# Interface mutations in a minibinder against a Bacteroidota sigma factor

The binder covered a largely helical surface of a putative ECF-type RNA polymerase sigma factor from Bacteroidota, where aliphatic side chains and a tyrosine lay among charged and polar residues. The 69-residue minibinder met this surface mainly through its first two helices.

Target sequence: MNQKTFIKTFKDVQQKMYFLSKRLLTSHEEAADAVQEVMVRLWEKRFQLEEIRNKEAYAMQMVKNYSLDRLKSKQASHLKIVHTNYDSEERNIEDELERQGKVKLVQNMINELPEKYRMIIQLRDIQRYDFEAIEKILDMKATAVRVGLSRARKLLKEKIEEQYKTEIA

Starting binder sequence: SREEARARAEHAIAFIRHFASIILSVKSDDPEPKDNMAFGIRILLNVFADFLTDEQFDDLKDELFGKLQ

A model of the two together, with the target as the first chain:
Amino acid sequence: MNQKTFIKTFKDVQQKMYFLSKRLLTSHEEAADAVQEVMVRLWEKRFQLEEIRNKEAYAMQMVKNYSLDRLKSKQASHLKIVHTNYDSEERNIEDELERQGKVKLVQNMINELPEKYRMIIQLRDIQRYDFEAIEKILDMKATAVRVGLSRARKLLKEKIEEQYKTEIA
Amino acid sequence: SREEARARAEHAIAFIRHFASIILSVKSDDPEPKDNMAFGIRILLNVFADFLTDEQFDDLKDELFGKLQ
Repeated sequence: MNQKTFIKTFKDVQQKMYFLSKRLLTSHEEAADAVQEVMVRLWEKRFQLEEIRNKEAYAMQMVKNYSLDRLKSKQASHLKIVHTNYDSEERNIEDELERQGKVKLVQNMINELPEKYRMIIQLRDIQRYDFEAIEKILDMKATAVRVGLSRARKLLKEKIEEQYKTEIA
Repeated sequence: SREEARARAEHAIAFIRHFASIILSVKSDDPEPKDNMAFGIRILLNVFADFLTDEQFDDLKDELFGKLQ
């Protein structure tokens, strides 16, 4: 696979890899690094990639595995919600923090879920992968994917409903 | 029960519109905030989809993503 074909093959996959990695690592910089590392590894294997039928799922599995290994190394930060820093063009820091909370309302709720549920929601509800692809990417059985999705959606629905009750009270 | 199903759909639509209005109240031309807003709206629709007909879902999706433009 030459450079032109390689870039064309993975152009649209890079964004999907980034968002999956960011769902796990919650850091723009670490997610960008994960994608770059996987792209380097894919390039090094470029002559073997022609034998792989589903190159997209292969790349997504690589970034998932890399990101999970990285997450394990960071030690348990799962209780904290990642917030976007206001590091440029601040008019009023309290107003900008409120603005960021509004923009990322649902994302922050998803990031409070265990990583398995975050991955399933990201792949199914955001990126629209079919269940067979999700099974391959996550190395999970069909029943585990379906049950996990149902539980993840139920938890997220409960968080949204609780927020609504608080705001109308 | 037809009345109960209608009430649940109306409640779900009210939830979706309420939280989407909070998200949409923020104006930004930057790609990252717009991607985050689109993400939030999509998840709201999918979480409550079981309470909606396909027509209600599609109409609400078109309404909310039209406002994001």

All structures and effects on binding described here came from computation, and none was measured. Each mutant was made from, and compared with, the parent sequence, meaning the best design at that point. Residues belong to the binder unless assigned to the target.

## The helix 1 and helix 2 faces

With arginine in place of Phe15 and tryptophan in place of Met37, the mutant ranked about level with the parent sequence, which was retained. Arg15 preserved packing against target Glu161 and Tyr164 and added a salt bridge to the glutamate, whereas Trp37 lost the methionine's contact with target Val103. A gain and a loss may have cancelled.

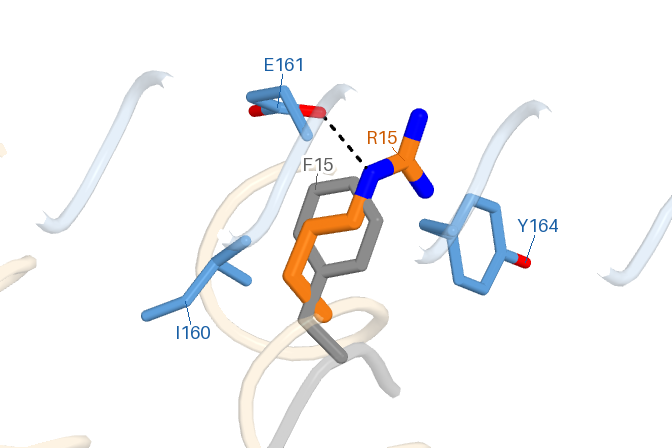
Arginine (orange) in place of Phe15 (gray), with target Ile160, Glu161 and Tyr164 (blue). Dashes in these pictures mark polar contacts in a single prediction; some don't hold up in repeat predictions, and the text doesn't count them.

Glutamate in place of Phe15, histidine in place of Asn36 and methionine in place of Ile43 gave a poorer predicted binder. It could not be placed reliably on the target. Possible causes included repulsion between Glu15 and target Glu161, and loss of the Asn36 hydrogen bond to target Gln107.

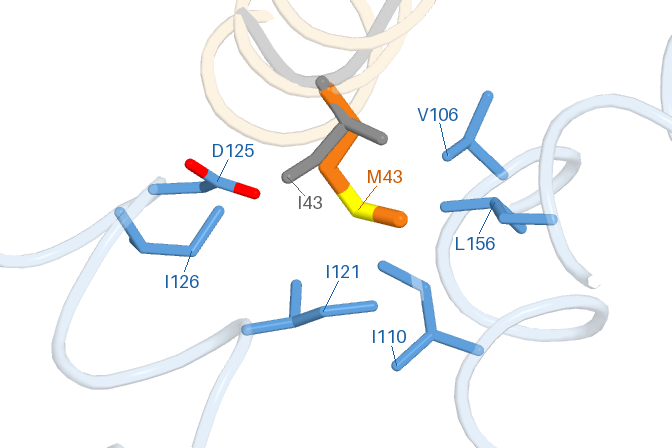
Methionine in place of Ile43, overlaid on the parent pose near target Val106, Ile110, Ile126 and Leu156.

Methionine in place of Ile43 with phenylalanine in place of Leu44 also ranked lower, and its binding mode was uncertain. In the parent sequence, Ile43 lay against target Val106, Ile110, Ile126 and Leu156, and Leu44 against target Val106 and Ile160. Longer or bulkier side chains may have fitted this aliphatic patch poorly.

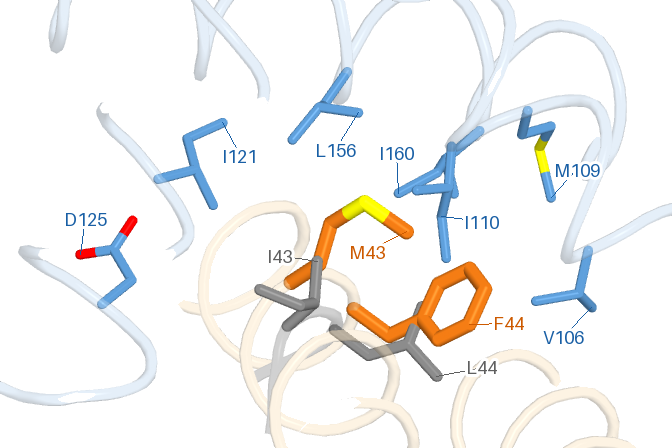
Methionine in place of Ile43 and phenylalanine in place of Leu44, with target Val106, Ile110 and Ile160.

Together, leucine in place of His18, valine in place of Ile22 and asparagine in place of Arg42 were predicted to impair binding. No dependable complex emerged. Leucine could not reproduce the His18 hydrogen bond to target Glu167, and valine offered less reach toward target Lys102. Any benefit from removing a positive charge near target Arg128 was apparently outweighed.

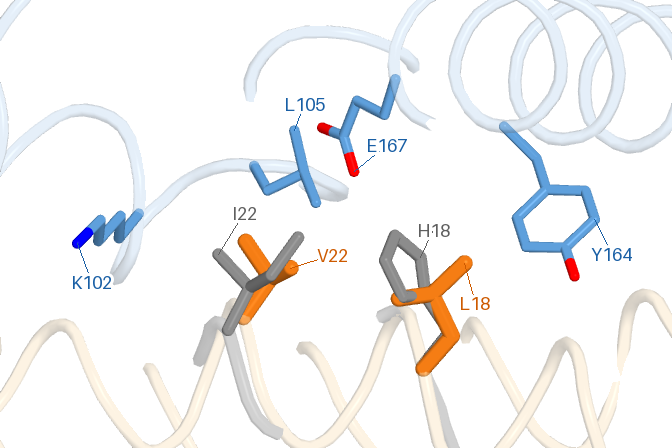
Leucine in place of His18 and valine in place of Ile22, overlaid on the parent pose near target Lys102, Tyr164 and Glu167.

The mutant with arginine in place of Ile23 and proline in place of Arg42 was expected to be a weaker binder. Its placement was unresolved. Ile23 had only grazed target Lys102 and Val106, neither a natural partner for arginine, and proline, which lacks a backbone amide hydrogen, may have disturbed helix 2.

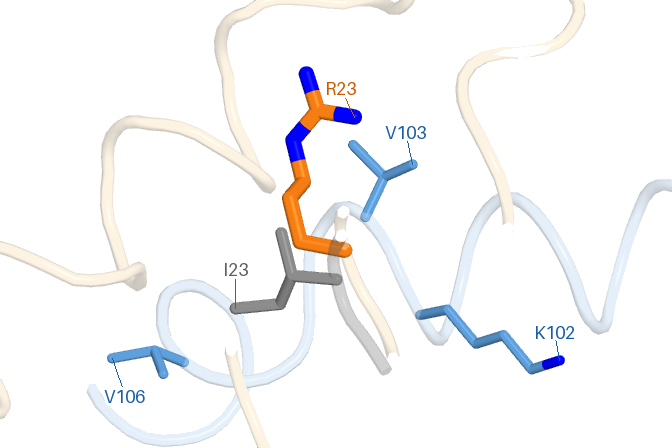
Arginine in place of Ile23, overlaid on the parent pose near target Lys102, Val103 and Val106.

Aspartate in place of Ser25 and serine in place of Ile43 ranked lower, without a trustworthy structure. Ser25 had scarcely reached target Lys102, whereas Ile43 had been central to the interface. A small polar serine would probably leave the target's aliphatic patch poorly covered, although this mutation was not tested alone.

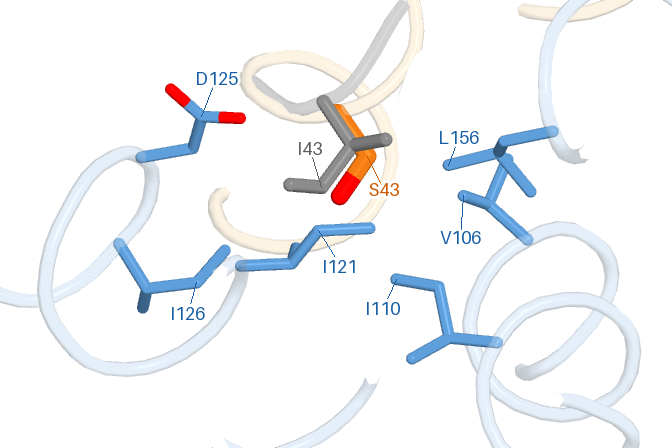
Serine in place of Ile43, overlaid on the parent pose near target Val106, Ile110, Ile126 and Leu156.

Glutamate in place of Ser25, tryptophan in place of Val26 and lysine in place of Asn46 made a poorer predicted binder. The loop residue Val26 had nestled among target Arg99, Lys102 and Val103, where an indole may have been too large. Glu25 and Lys46 offered charges complementary to target Lys102 and Asp125, but the model was too uncertain to show pairing.

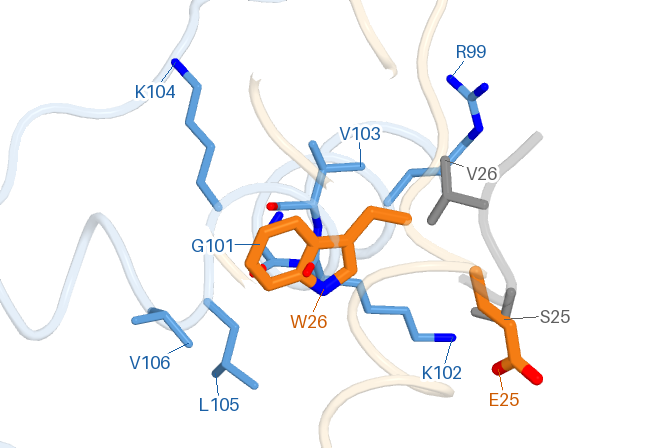
Tryptophan in place of Val26 and glutamate in place of Ser25, overlaid on the parent pose near target Arg99, Lys102 and Val103.

Aspartate in place of Phe19 with arginine in place of Lys27 was predicted to impair binding, and the complex was poorly defined. Phe19 had bridged target Leu105, Ile160, Gln163 and Tyr164, while Lys27 only brushed target Arg99. Exchanging a well-packed ring for a short carboxylate seemed the likelier cause.

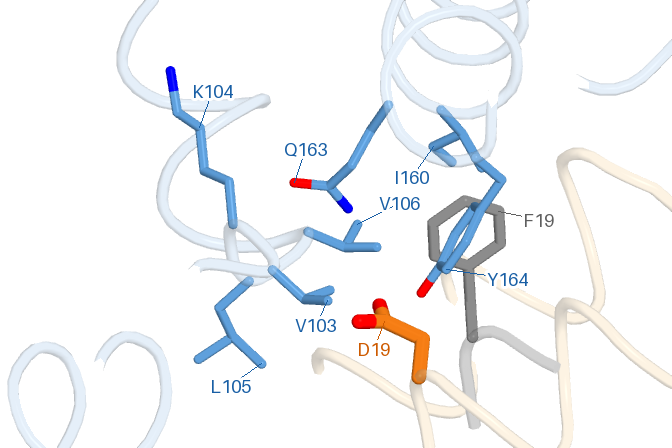
Aspartate in place of binder Phe19, with target Leu105, Ile160, Gln163 and Tyr164.

Valine in place of His18 and phenylalanine in place of Pro33 left the ranking essentially unchanged and were not kept. His18 had contacted target Tyr164 and Glu167, and Pro33 had lain at the edge of target Val103. Because the mutant's position was unreliable, contacts could not explain this tolerance.

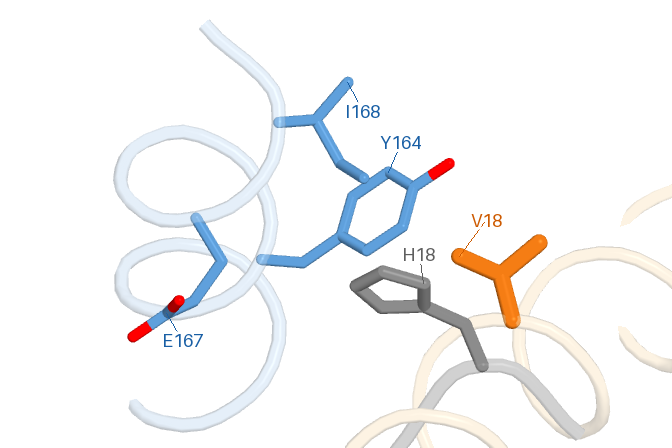
Valine in place of His18, with target Tyr164, Glu167 and Ile168.

Proline in place of Arg42, this time alone, ranked lower. It removed a like charge near target Arg128 but gave no well-defined complex. Distortion of helix 2 immediately before Ile43 was a plausible reason, and could also have affected the earlier mutant containing this proline.

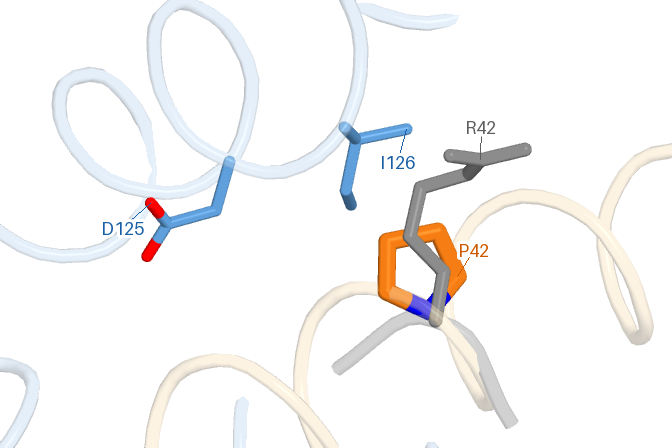
Proline in place of Arg42, with target Asp125 and Ile126.

With proline in place of His18, tryptophan in place of Asp35 and isoleucine in place of Leu44, the design was expected to be a weaker binder. Its orientation was doubtful. Asp35 had made no stable target contact, so a kink in helix 1 or altered packing against target Val106 and Ile160 offered more direct explanations.

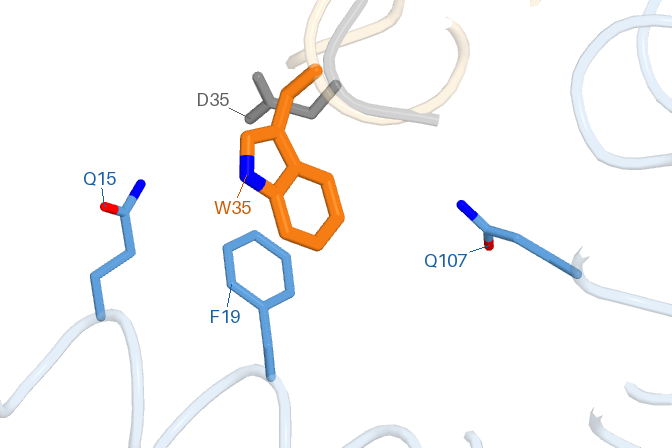
Tryptophan in place of Asp35, overlaid on the parent pose near the target's Gln15, Phe19 and Gln107.

## Helix 3 and the surface around target Ile160 and Tyr164

Serine in place of Gly66 made no appreciable difference to predicted binding, so the starting design remained the parent sequence. Neither residue engaged the target from this helix 3 position, although the contact between Ile22 and target Lys102 lapsed.

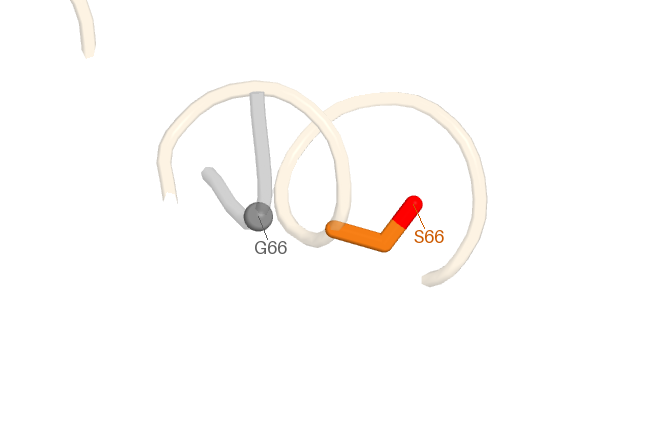
Serine in place of Gly66, with no target residue close enough to be drawn.

Isoleucine in place of Phe15 produced a far better predicted binder, which became the parent sequence. Ile15 still touched target Tyr164 but no longer reached target Glu161. Meanwhile, His11 gained contact with that tyrosine, and Phe19 with target Met109 and Glu167. The smaller, branched side chain may have let helix 1 settle more closely against the target.

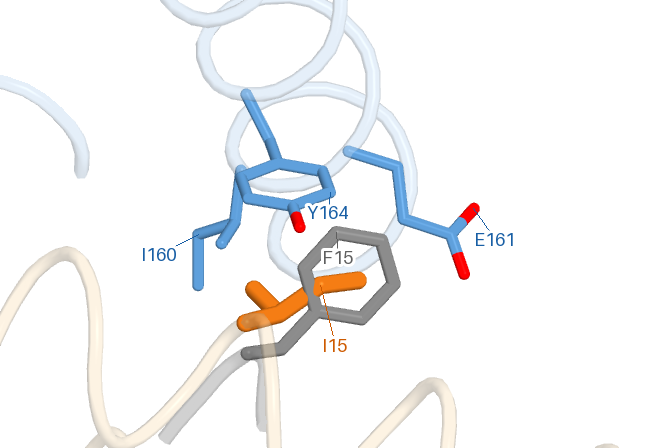
Isoleucine in place of Phe15, with target Ile160, Glu161 and Tyr164.

On this background, phenylalanine in place of Leu44 ranked lower and was dropped. The ring met target Val106 and Ile160, as leucine had, and Phe39 gained contact with that valine. However, Phe19 and Ile22 lost packing against target Met109 and Leu105, respectively, and Asn36 lost a backbone hydrogen bond to target Gln107. The extra bulk may have displaced surrounding contacts.

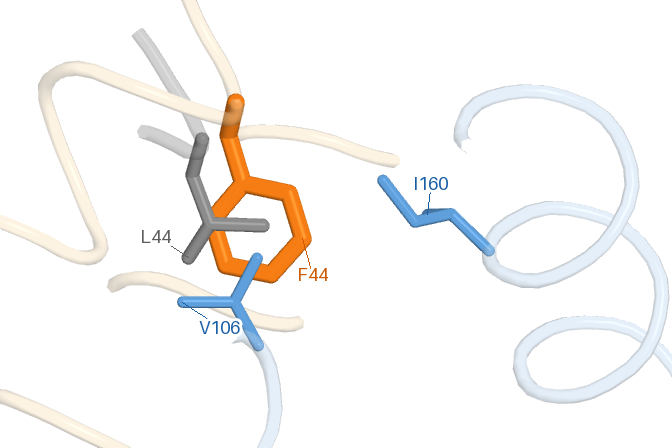
Phenylalanine in place of Leu44, with target Val106 and Ile160.

## Helix 2 and the rim of the interface

Valine in place of Pro33, arginine in place of Asp35 and aspartate in place of Phe51 were predicted to improve binding, and all three were carried forward. Val33 turned a marginal contact with target Val103 into steady packing, and Asp51 formed a salt bridge with target Lys157, where phenylalanine had only rested against it. Position 35 still had no steady partner. The gains may have outweighed lost packing between Phe19 and target Met109, and between Asn36 and target Val103 and Lys104, but no single mutation could be credited.

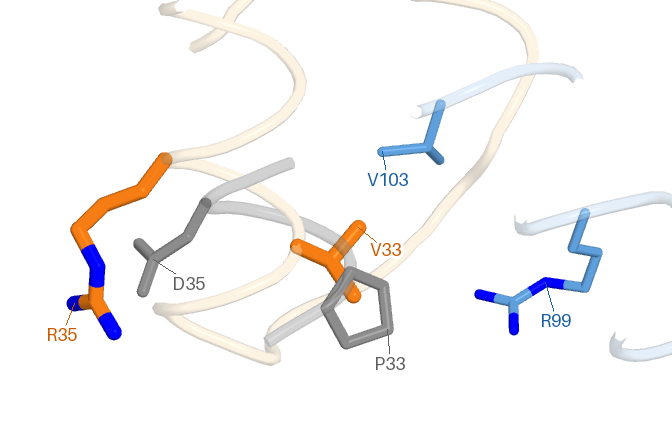
Valine in place of Pro33 and arginine in place of Asp35, with target Arg99 and Val103.

Arginine in place of Gly40 ranked about the same and was not adopted. Glycine had made little contact with target Val106 and Gln107, whereas arginine formed a salt bridge with target Glu94. Val26 and Val33 traded their contacts around target Val103 for target Leu97 and Ile93, and Arg42 hydrogen-bonded to the backbone of target Asp125. The interface appeared rearranged without net benefit.

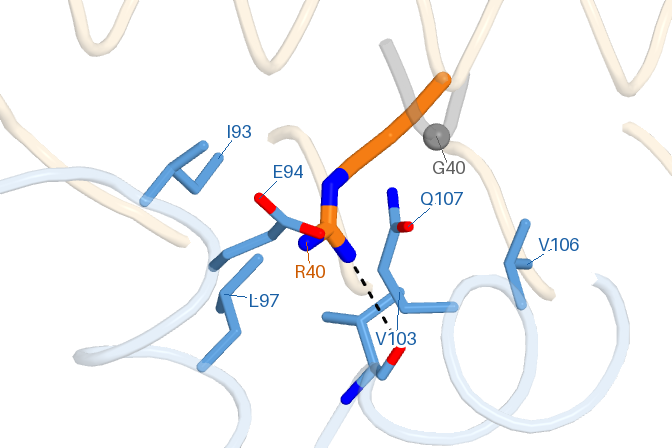
Arginine in place of Gly40, with target Glu94, Val106 and Gln107.

Phenylalanine in place of His18 and isoleucine in place of Phe39 gave a mutant expected to be a stronger binder, and it became the parent sequence. Phe18 kept contact with target Tyr164 and exchanged the hydrogen bond to target Glu167 for packing, while Phe19 lost contact with that glutamate. Ile39 stayed against target Ile126 and also reached target Gln107, which gained an Asn36 hydrogen bond and packing from Ile43. Broader coverage of the tyrosine, closer seating of helix 2, or both may have helped.

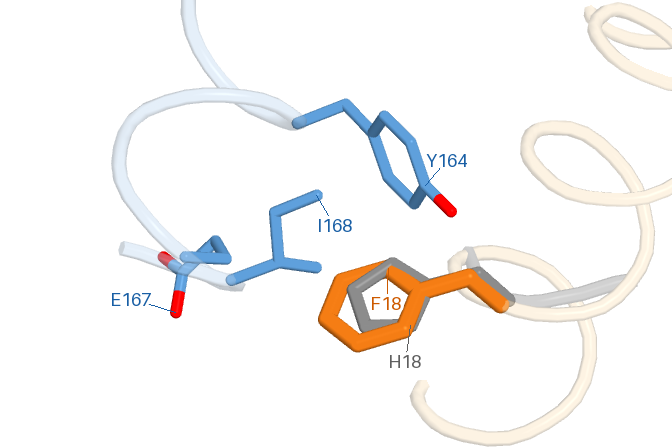
Phenylalanine in place of His18, with target Tyr164, Glu167 and Ile168.

Glutamate in place of Met37, leucine in place of Ile39 and leucine in place of Asn46 were predicted to be roughly neutral and were not retained. Glu37 largely withdrew from target Val103, while Leu39 kept the isoleucine's partners. Leu46 replaced a hydrogen bond to target Asp125 with packing against target Asp125 and Arg153, perhaps offsetting the loss of an Asn36 hydrogen bond and Ile43 packing at target Gln107.

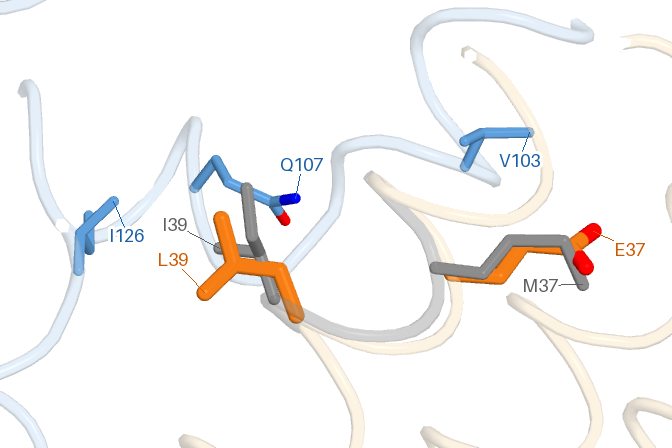
Leucine in place of Ile39 and glutamate in place of Met37, with target Val103, Gln107 and Ile126.

## The interface as a whole

The best design differed from the start in carrying Ile15, Phe18, Val33, Arg35, Ile39 and Asp51. It ranked far higher than the starting design, and its interface was modelled with confidence.

Final binder sequence: SREEARARAEHAIAIIRFFASIILSVKSDDPEVKRNMAIGIRILLNVFADDLTDEQFDDLKDELFGKLQ

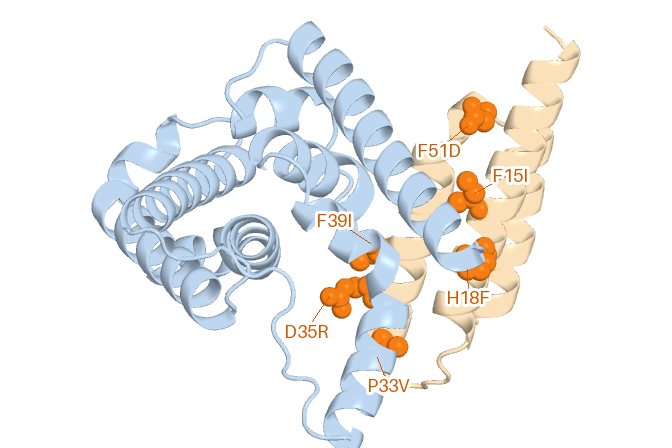
The final complex, with the target pale blue, the binder pale orange and side chains that differ from the start as orange spheres.

The predictions favored a hydrophobic center with closely matched side-chain sizes. On helix 1, this meant a branched aliphatic residue at position 15, the only gain traced to a single mutation, and aromatic rings at 18 and 19 around target Tyr164. On helix 2, it meant aliphatic residues at 39, 43, 44 and 47 over target Val106, Ile126, Leu156 and Ile160, with Phe48 alongside. At the rim, the favored design had a compact Val26, hydrogen bonds from Asn36 and Asn46 to target Gln107 and Asp125, and a carboxylate at 51 facing target Lys157. Support for the new residues at 18, 39 and 51 came only from combined mutations.

The predictions disfavored proline at 42 and phenylalanine at 44, each tested alone. Combined mutants also suggested avoiding aspartate at 19, serine or methionine at 43, and tryptophan at 26. An added salt bridge did not raise the ranking in the mutants where packing on target Val103 was lost.